# Designing a nanobody against a DinB family protein

The target is a DinB family protein from a Cellvibrionales bacterium.

Target sequence: MLQQNNCFLLKRFLTIIESLTDGQYLLDKQPLFNSSVGAHTRHVLDHYQAFIDGLPMGHINYDARARVSDVELNRTVAIEKINSIITCIAQIDNHDQALLVSVDVGMPENEDVVPQRSTVGRELTFLHGHLVHHEALVAFILRAQNVSLDVDNVGLAPSTVKHREAL

Starting nanobody, numbered sequentially along the chain: QVQLVETGGGLVQAGGSLRLSCAASGNISGIIAMGWFRQAPGKQRELVAAIVGQDNTEYADSVKGRFTISRDNTKGSVYLQMNSLKPEDTAVYYCAALDRRRSGPLLFYWGRGTQVTVSS

This is the structural model for those sequences.
């Protein structure tokens, strides 16, 4: 199901973020993509939050900005936000629900933005692909910093990783 | 399994151009991103350019405007056009590919590298 697929990918992303030091999360020295892991995390979570916030009114605005979230600069805040988003996404059960979607695509400043028709299922598909994209950029950033993302660390629960590392 | 082979390295004068190619073979259906890393003697390996999907590209600041990454998803190939080469671009250049894995962890694959030498 689309909500389950999104939750799986969010949990995989969470595992990556949990495995970092705060320094690795924030590092922007010699930036190859001019962005930190924190910046990509904020960007992903802003989209999921905009989707969640817009569901009750049937209108999603992906350009709405979170007011006081320090997701980009605070890894603990990011972890809490990912878990909150997972909880909300897991409860979605009507993929055919109609939505209006607004996205700033660089329209001329003197033109009205016309919201696009969509559905809950279509937007979950978009969010899934969007997260895959940013997860890939995060993976490249971390490899450029020589941070290991080997299969054992990404695919294992934190308690399992601790036992294997102690051996 | 995915295997990556780089070609197109060599010796070139400063101000010259080279085009690197990387061919992927094996089960390439899961490859969502490809890129180029480089490593100069005594330095850490650094990301040069990456392409995610078909045309979402990112570059290191040191190569922006001089290098262009492109990809042929149907062949699993990635290319790096390197123009206005400088001696500081001298390095071993490595191709990398990221396998998304629908139900498992992310996987990186690496090529063996190709030498680029830019003489002054």
């Amino acid at each position: 199901m689309l909500q389950q697929n999104n939750c799986f990918l969010l949990k995989r992303f969470l595992t990556i973020i949990e495995s970092l030091t705060d320094g690795q999360y924030l590092l922007d020295k010699q930036p190859l993509f001019n962005s930190s892991v924190g910046a990509h995390t904020r960007h992903v979570l802003d989209h999921y939050q905009a989707f969640i916030d817009g569901l009750p009114m049937g209108h999603i605005n992906y350009d709405a900005r979170a007011r006081v979230s320090d997701v980009e600069l605070n890894r603990t805040v990011a972890i809490e936000k990912i878990n909150s988003i997972i909880t909300c996404i897991a409860q979605i059960d009507n993929h055919d629900q109609a939505l209006l979607v607004s996205v700033d695509v660089g329209m001329p400043e003197n033109e009205d933005v016309v919201p696009q028709r969509s559905t809950v299922g279509r937007e979950l598909t978009f969010l899934h692909g969007h997260l895959v994209h940013h997860e890939a950029l995060v993976a490249f950033i971390l490899r450029a910093q020589n941070v290991s993302l080997d299969v054992d660390n990404v695919g294992l629960a934190p308690s399992t990783v601790k036992h294997r590392e102690a051996l | 399994q995915v295997q990556l082979v780089e070609t197109g390295g060599g010796l070139v004068q400063a101000g010259g151009s080279l085009r690197l190619s990387c061919a992927a073979s094996g089960n390439i259906s899961g490859i969502i991103a490809m890129g180029w890393f480089r490593q100069a003697p005594g330095k850490q390996r650094e990301l040069v350019a990456a392409i995610v999907g078909q045309d979402n590209t990112e570059y290191a600041d040191s190569v922006k405007g001089r290098f262009t990454i492109s990809r042929d998803n149907t062949k699993g190939s990635v290319y790096l056009q390197m123009n206005s080469l400088k001696p500081e671009d001298t390095a071993v250049y490595y191709c990398a590919a990221l396998d998304r894995r629908r139900s498992g962890p992310l996987l990186f694959y690496w090529g063996r590298g190709t030498q680029v030498t830019v003489s002054s």

All structures and binding effects described here are inferred by computation, not observed in experiments.

## G35K, G104A, L107G and F108Y

What happens when G35K in CDR1 joins G104A, L107G and F108Y in CDR3? Predicted affinity is lower than for the starting design, which remains the incumbent. There, the binder's F108 rests against target A139, F140 and R143, G35 grazes F140, the backbone of G104 hydrogen-bonds to target R12, and L107 has no consistent partner. The mutant cannot be placed reliably on the target, so its contacts are unknown and no single mutation can be blamed.

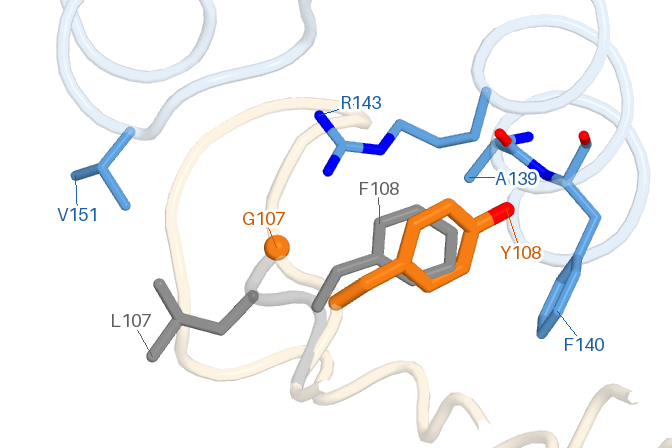
F108Y and L107G near target A139, F140, R143 and V151, with old side chains gray, new ones orange and target residues blue. Dashes in these pictures mark polar contacts in a single prediction; the description keeps to bonds found in a majority of the models.

## R102P and F108D

How does CDR3 take R102P together with F108D? The predicted effect is negative, and the mutant's position on the target is uncertain. The binder's R102 only brushes target F8, whereas F108 lies against target A139, F140 and R143. Aspartate might pair with that arginine, but it gives up a broad nonpolar ring, and proline restricts the loop's backbone. Either could be costly.

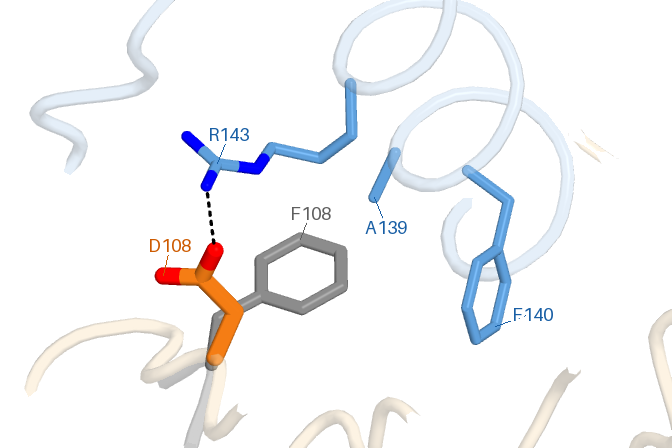
F108D beside target A139, F140 and R143.

## L98E and G104P

What about L98E with G104P, also in CDR3? This mutant is expected to be a much weaker binder, and no dependable binding geometry emerges. The binder's L98 covers target A136 and A139, whose methyl groups offer nothing to offset a glutamate's charge. Proline may also distort the backbone at binder position 104, which hydrogen-bonds to target R12 in the incumbent.

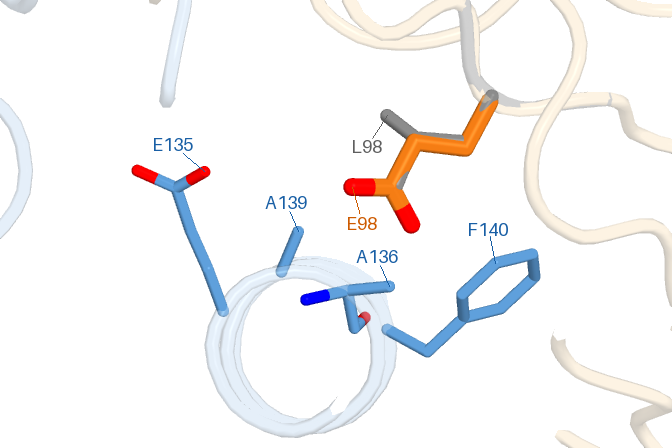
L98E with target E135, A136, A139 and F140.

## G35I

What does G35I in CDR1 do alone? Predicted affinity is far lower. The incumbent's G35 just reaches target F140, and with isoleucine there the complex cannot be modelled with confidence. Glycine has no side chain, so its light contact may mark a space that the target's ring needs left open.

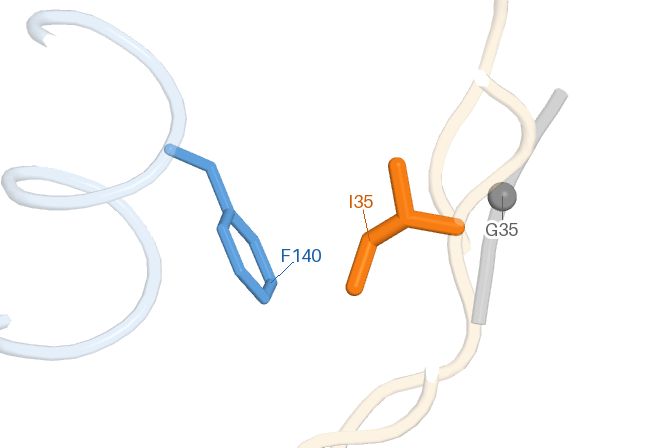
G35I next to target F140.

## G35F

Does an aromatic residue, G35F, behave differently? The predicted effect is strongly negative, again without a trustworthy placement. Two phenylalanines can pack well together, but only if there is room. Crowding, either against target F140 or within the nanobody, would fit the results with lysine, isoleucine and phenylalanine at binder position 35.

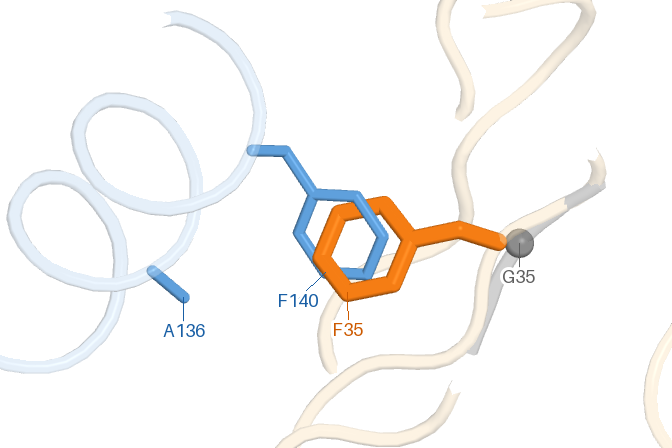
G35F with target A136 and F140.

## E58N

What follows from E58N in CDR2? Predicted affinity is higher, and this mutant becomes the incumbent. Both the old glutamate and the new asparagine lie against target F33, so the contacts alone do not explain the gain. A neutral amide is plausibly easier than a carboxylate to shield from water beside an aromatic ring.

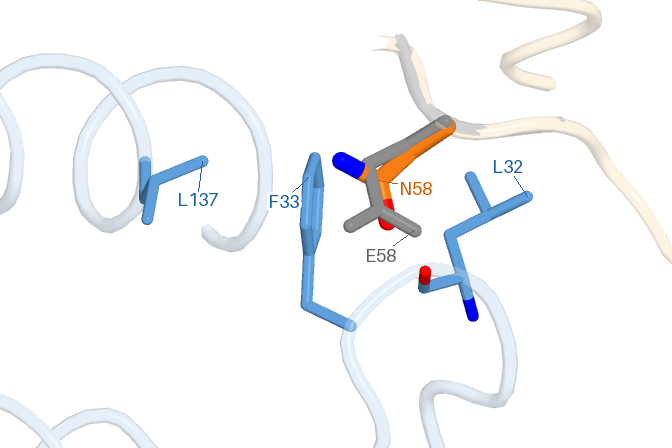
E58N near target L32, F33 and L137.

## V52I and R102Y

How do V52I in CDR2 and R102Y in CDR3 fare? The mutant is expected to be a weaker binder than the E58N incumbent. The binder's V52 meets target H133, A136 and L137, while isoleucine keeps the latter pair but loses H133. Y102 only skims target F8, L9 and H128, adding little to the arginine's faint contact with F8. The nanobody shifts, bringing its N58 against target L32 and its W110 away from target R143. The larger residue at 52 may fit less well, though its effect is not isolated.

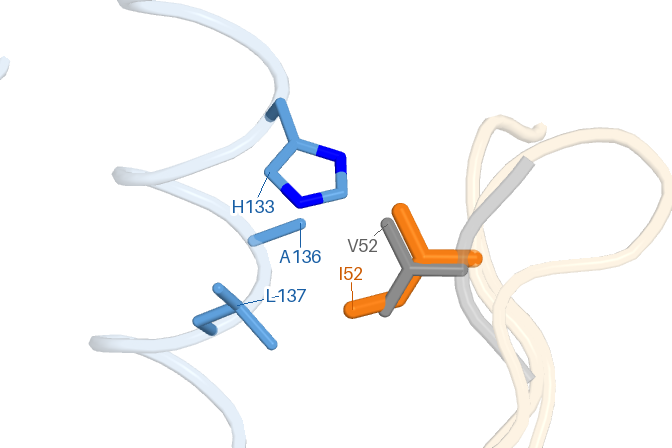
V52I with target H133, A136 and L137.

## V52Q and Y59I

And if CDR2 receives V52Q and Y59I? Predicted affinity falls sharply, and the binding arrangement is unresolved. The binder's Y59 has only a glancing contact with target L32, so V52 has more interface to lose. Glutamine puts a longer, polar side chain where valine meets nonpolar target A136 and L137, which makes it a suspect, although Y59I could contribute.

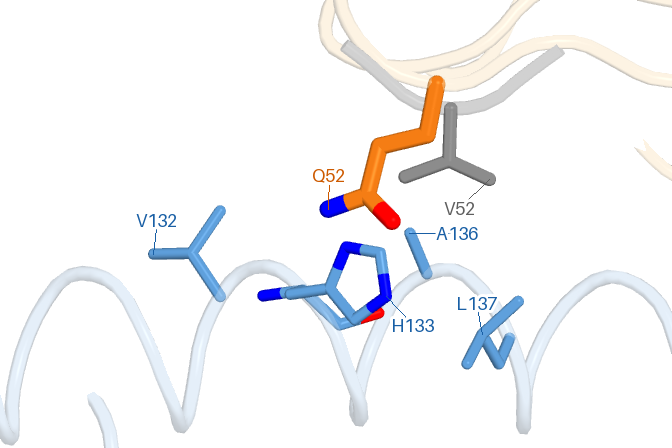
V52Q among target V132, H133, A136 and L137.

## V52I and L106F

What if V52I is paired with L106F in CDR3? A much weaker binder is expected, with no reliable model of its contacts. Both mutations enlarge residues already engaged with the target: V52 against H133, A136 and L137, and L106 against R12 and E135. Extra hydrophobic bulk helps only where there is space for it, and these sites may have little.

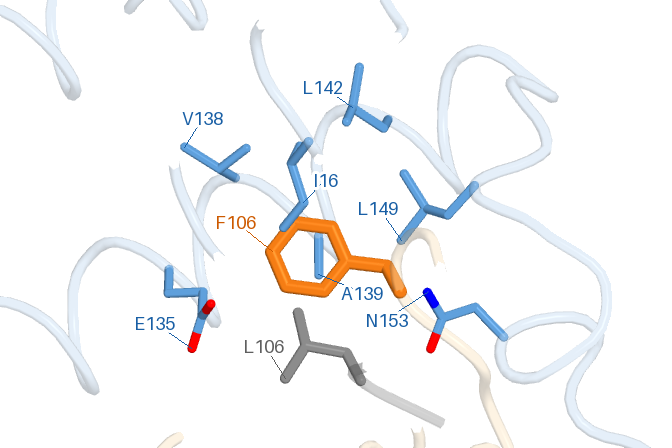
L106F amid target I16, E135, A139, L142 and L149.

## A33L and L98M

What comes of A33L in CDR1 with L98M in CDR3? The predicted effect is large and negative. The binder's A33 touches target F140, and leucine extends that contact to A136 and L137. Methionine at 98 keeps target A136 and A139 but loses F140.

As the nanobody moves, its N58 gains target L32 and its R102 gains H128. However, its V52 leaves target A136, and its N56 loses both packing and a hydrogen bond with H133. The new leucine may be taking surface that its neighbors were already using well.

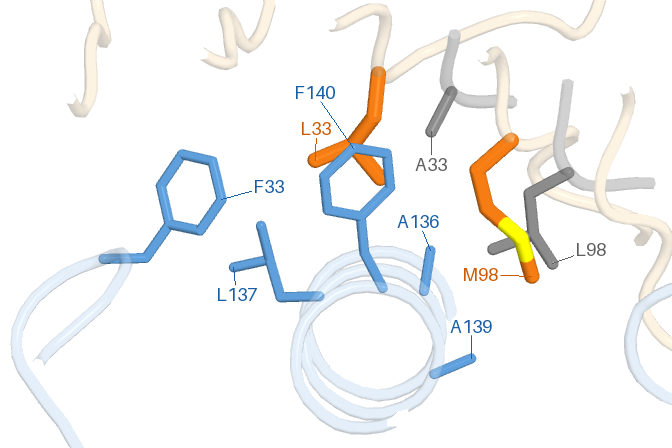
A33L and L98M with target F33, A136, L137, A139 and F140.

## L98I and F108V

Are the CDR3 substitutions L98I and F108V, both hydrophobic, interchangeable with the originals? Predicted affinity is much lower, and the mutant has no well-defined place on the target. The incumbent's L98 and F108 converge on target A139 and F140. Isoleucine branches closer to the backbone than leucine, and valine is much shorter than phenylalanine, so shape probably matters here as well as hydrophobicity.

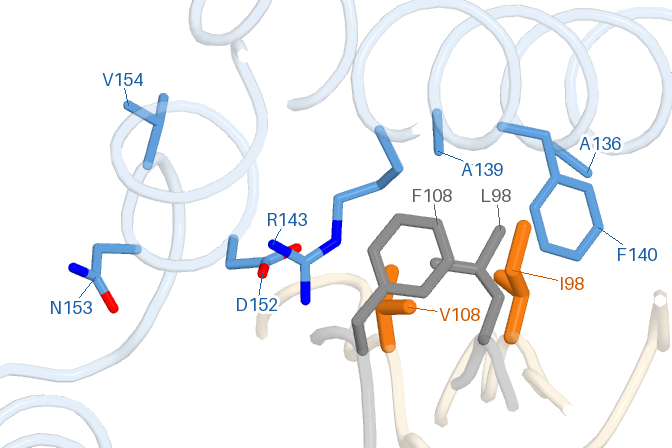
L98I and F108V near target A136, A139, F140 and R143.

## R101L

What does R101L change in CDR3? This mutant is expected to bind more weakly. The incumbent's R101 forms a salt bridge with target D152 and a backbone hydrogen bond with target R12. Leucine keeps neither, making only fleeting contact with R12 as the nanobody repositions. The lost polar interactions are a likely cause.

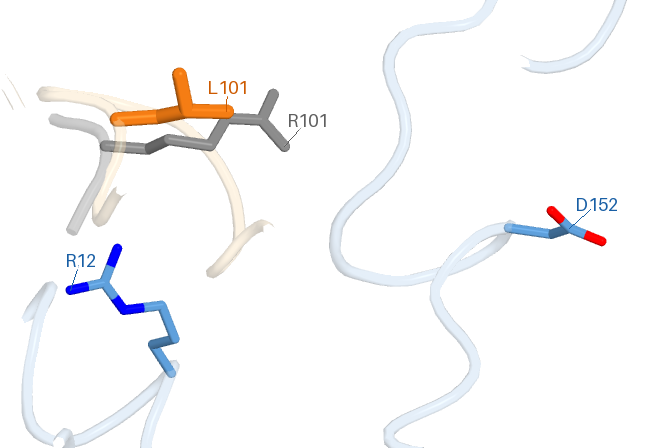
R101L with target R12 and D152.

## P105A and L107I

Where do P105A and L107I in CDR3 leave the design? The predicted effect is positive, and both mutations are carried forward. The binder's P105 lies against target D150 and D152, whereas alanine meets nonpolar V151. L107 grazes target D152 and N153, while isoleucine has no lasting contact.

The binder also loses backbone hydrogen bonds from R100 and R101 to target R12, along with L106's packing there, so the contacts do not readily explain the gain. Removing proline might let the loop settle more comfortably.

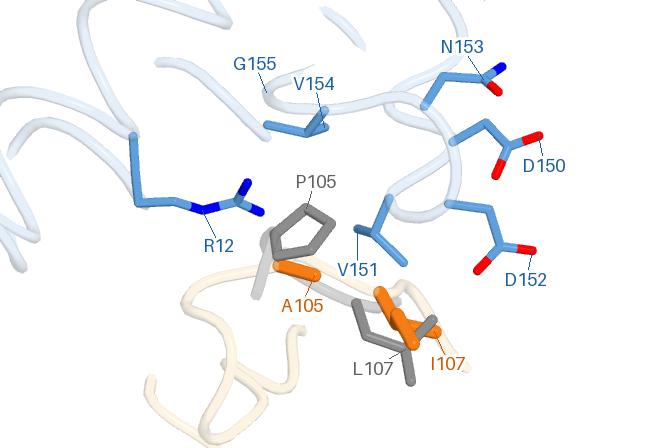
P105A and L107I near target R12 and the stretch from D150 to G155.

## I32F, A50Y, Y59M and F108L

What is the combined effect of I32F in CDR1, A50Y and Y59M in CDR2, and F108L in CDR3? Predicted affinity drops steeply, leaving the binding mode uncertain. In the incumbent, I32 meets target A136, A50 meets target F140, and Y59 makes no regular contact. Large rings at 32 and 50 could crowd the target helix, while leucine at 108 offers less surface to target A139, F140 and R143. These possibilities cannot be separated.

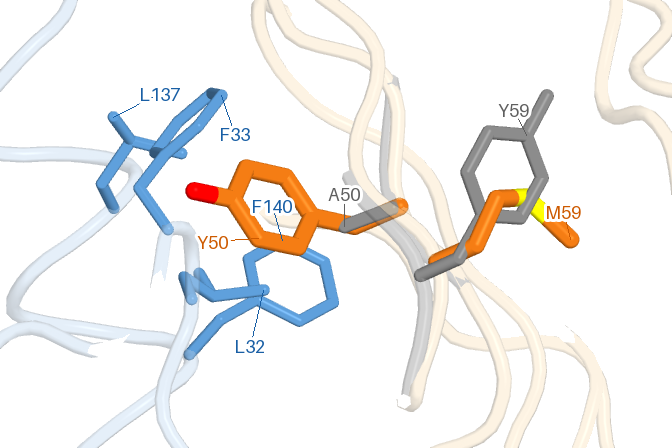
A50Y and Y59M with target L32, F33, L137 and F140.

## R100G

What happens when R100G removes a CDR3 side chain altogether? The mutant is expected to be a stronger binder and takes over as incumbent. The arginine only brushes target L9, V132 and E135, whereas the glycine's backbone hydrogen-bonds to target R12. The nanobody resettles, with its L106 regaining R12 and its framework residues L47 and D61 reaching target A144 and P31, respectively. Glycine probably helps by freeing the backbone, by removing a positive charge near R12, or both.

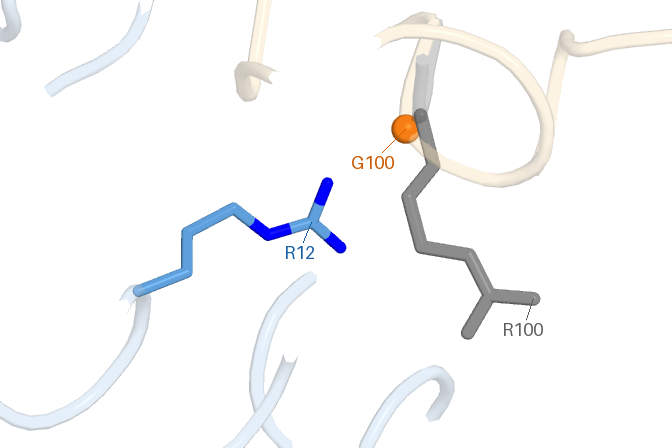
R100G beside target R12.

## N56Y, Y59R, G104A and L106F

How do N56Y and Y59R in CDR2 combine with G104A and L106F in CDR3? Predicted affinity is lower. Y56 spreads over target F33, H133 and L137 but lacks the asparagine's hydrogen bond to H133. R59, like the tyrosine before it, only skirts target P31 and L32.

In the shifted complex, A104 sits against target F8, which glycine merely grazes, and F106 adds target I16 and E135 to the leucine's R12 contact. The binder's S103 also gains a backbone hydrogen bond to R12. The broader contacts leave the decline largely unexplained, though the lost bond to H133 may contribute.

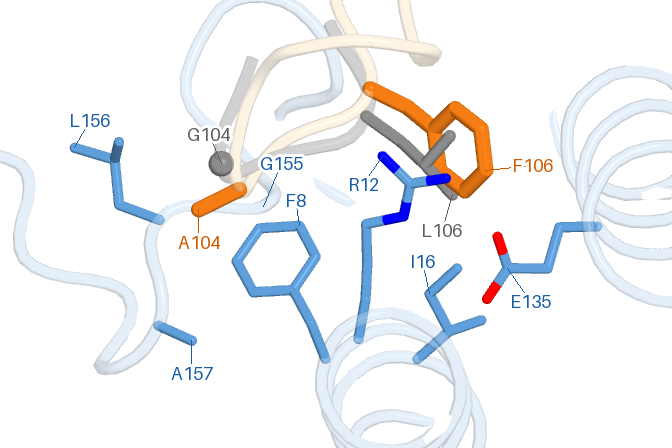
L106F and G104A near target F8, R12, I16 and E135.

## N58Y, S103Y, G104W and Y109F

What about N58Y in CDR2 with S103Y, G104W and Y109F in CDR3? Predicted affinity rises, and all four mutations enter the incumbent. The binder's S103 scarcely reaches target F8, but tyrosine nestles against N5, F8, L9 and H128 and hydrogen-bonds to H128. W104 trades glycine's faint contacts with target F8 and R12 for packing against L156.

Y58 gives up the asparagine's hydrogen bond to the backbone of target F33, keeps the F33 packing, adds L137 and hydrogen-bonds to H133, as the binder's N56 loses its own bond there. The nanobody shifts and its L106 reaches target L149, while position 109 stays without a consistent contact. Tyrosine seems suited to patches that combine nonpolar surface with a histidine, but the gain belongs to the mutations as a group.

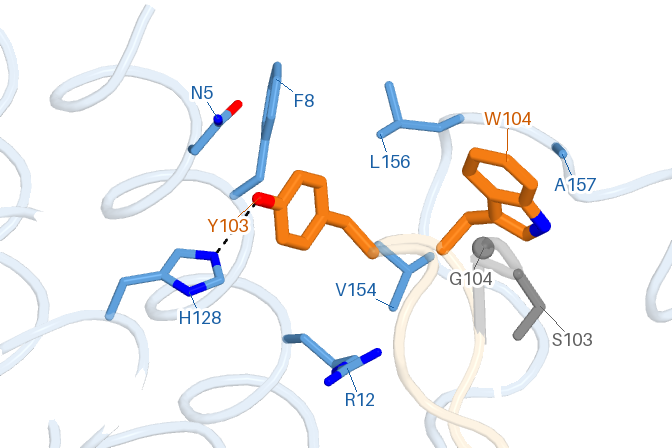
S103Y and G104W with target N5, F8, R12, H128 and L156.

## L98P and Y103F

What do L98P and Y103F do to CDR3? The predicted effect is strongly negative, and neither is kept. P98 retains target A139 and F140 but loses A136. F103 lacks the hydroxyl for bonding to target H128 and leaves the tyrosine's whole site for R12.

In the altered complex, the binder's W104 loses target L156, A105 loses its backbone hydrogen bond to R12, and L106 exchanges R12 for L142. Y58 gains target L32. Either the missing hydroxyl or the proline's constraint could drive this rearrangement.

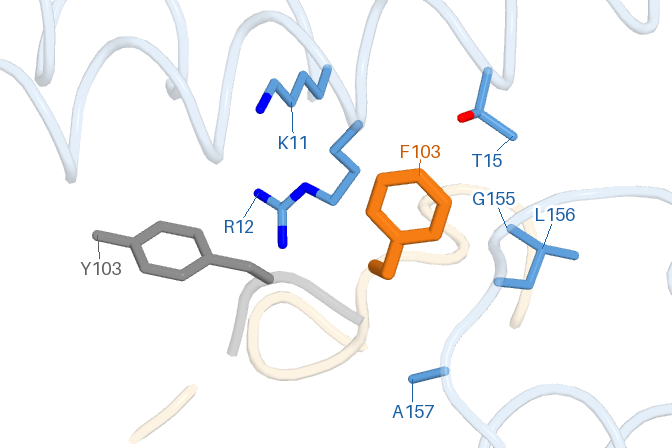
Y103F near target K11, R12, T15 and L156.

## What the predictions favor against this target

The best design carries E58Y (by way of asparagine), R100G, S103Y, G104W, P105A, L107I and Y109F. Its predicted affinity is far higher than that of the starting nanobody, and its interface is modelled with confidence.

Final nanobody: QVQLVETGGGLVQAGGSLRLSCAASGNISGIIAMGWFRQAPGKQRELVAAIVGQDNTYYADSVKGRFTISRDNTKGSVYLQMNSLKPEDTAVYYCAALDGRRYWALIFFWGRGTQVTVSS

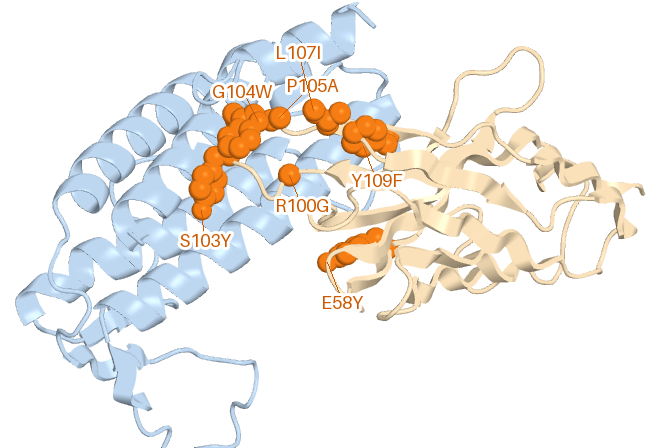
The final complex, with the target pale blue, the binder pale orange and side chains that differ from the start as orange spheres.

The predictions favor a closely fitted, nonpolar surface over the target helix bearing A136, L137, A139, F140 and R143. The binder supplies small residues at A33, G35 and A50, medium aliphatic ones at L47, V52 and L98, and rings at F37, F108 and W110. Added bulk at 35 is the clearest thing to avoid. Every mutant altering 33, 50, 52, 98 or 108 also has lower predicted affinity, although each carries other mutations too.

Around that core, the predictions favor an uncharged residue at binder position 58 beside target F33. The best design has tyrosines at 58 and 103, pairing ring packing with hydrogen bonds to target H133 and H128, and uses W104 and L106 to reach target L156, L149 and V151. Target R12 is met by backbone hydrogen bonds from binder G100, R102 and A105, with glycine preferred to arginine at 100.

The predictions also favor keeping arginine over leucine at binder position 101 and, less certainly, avoiding phenylalanine at 106 and new prolines in CDR3. Larger side chains appear most useful at the edges of this interface, where they can reach fresh target surface without crowding the center.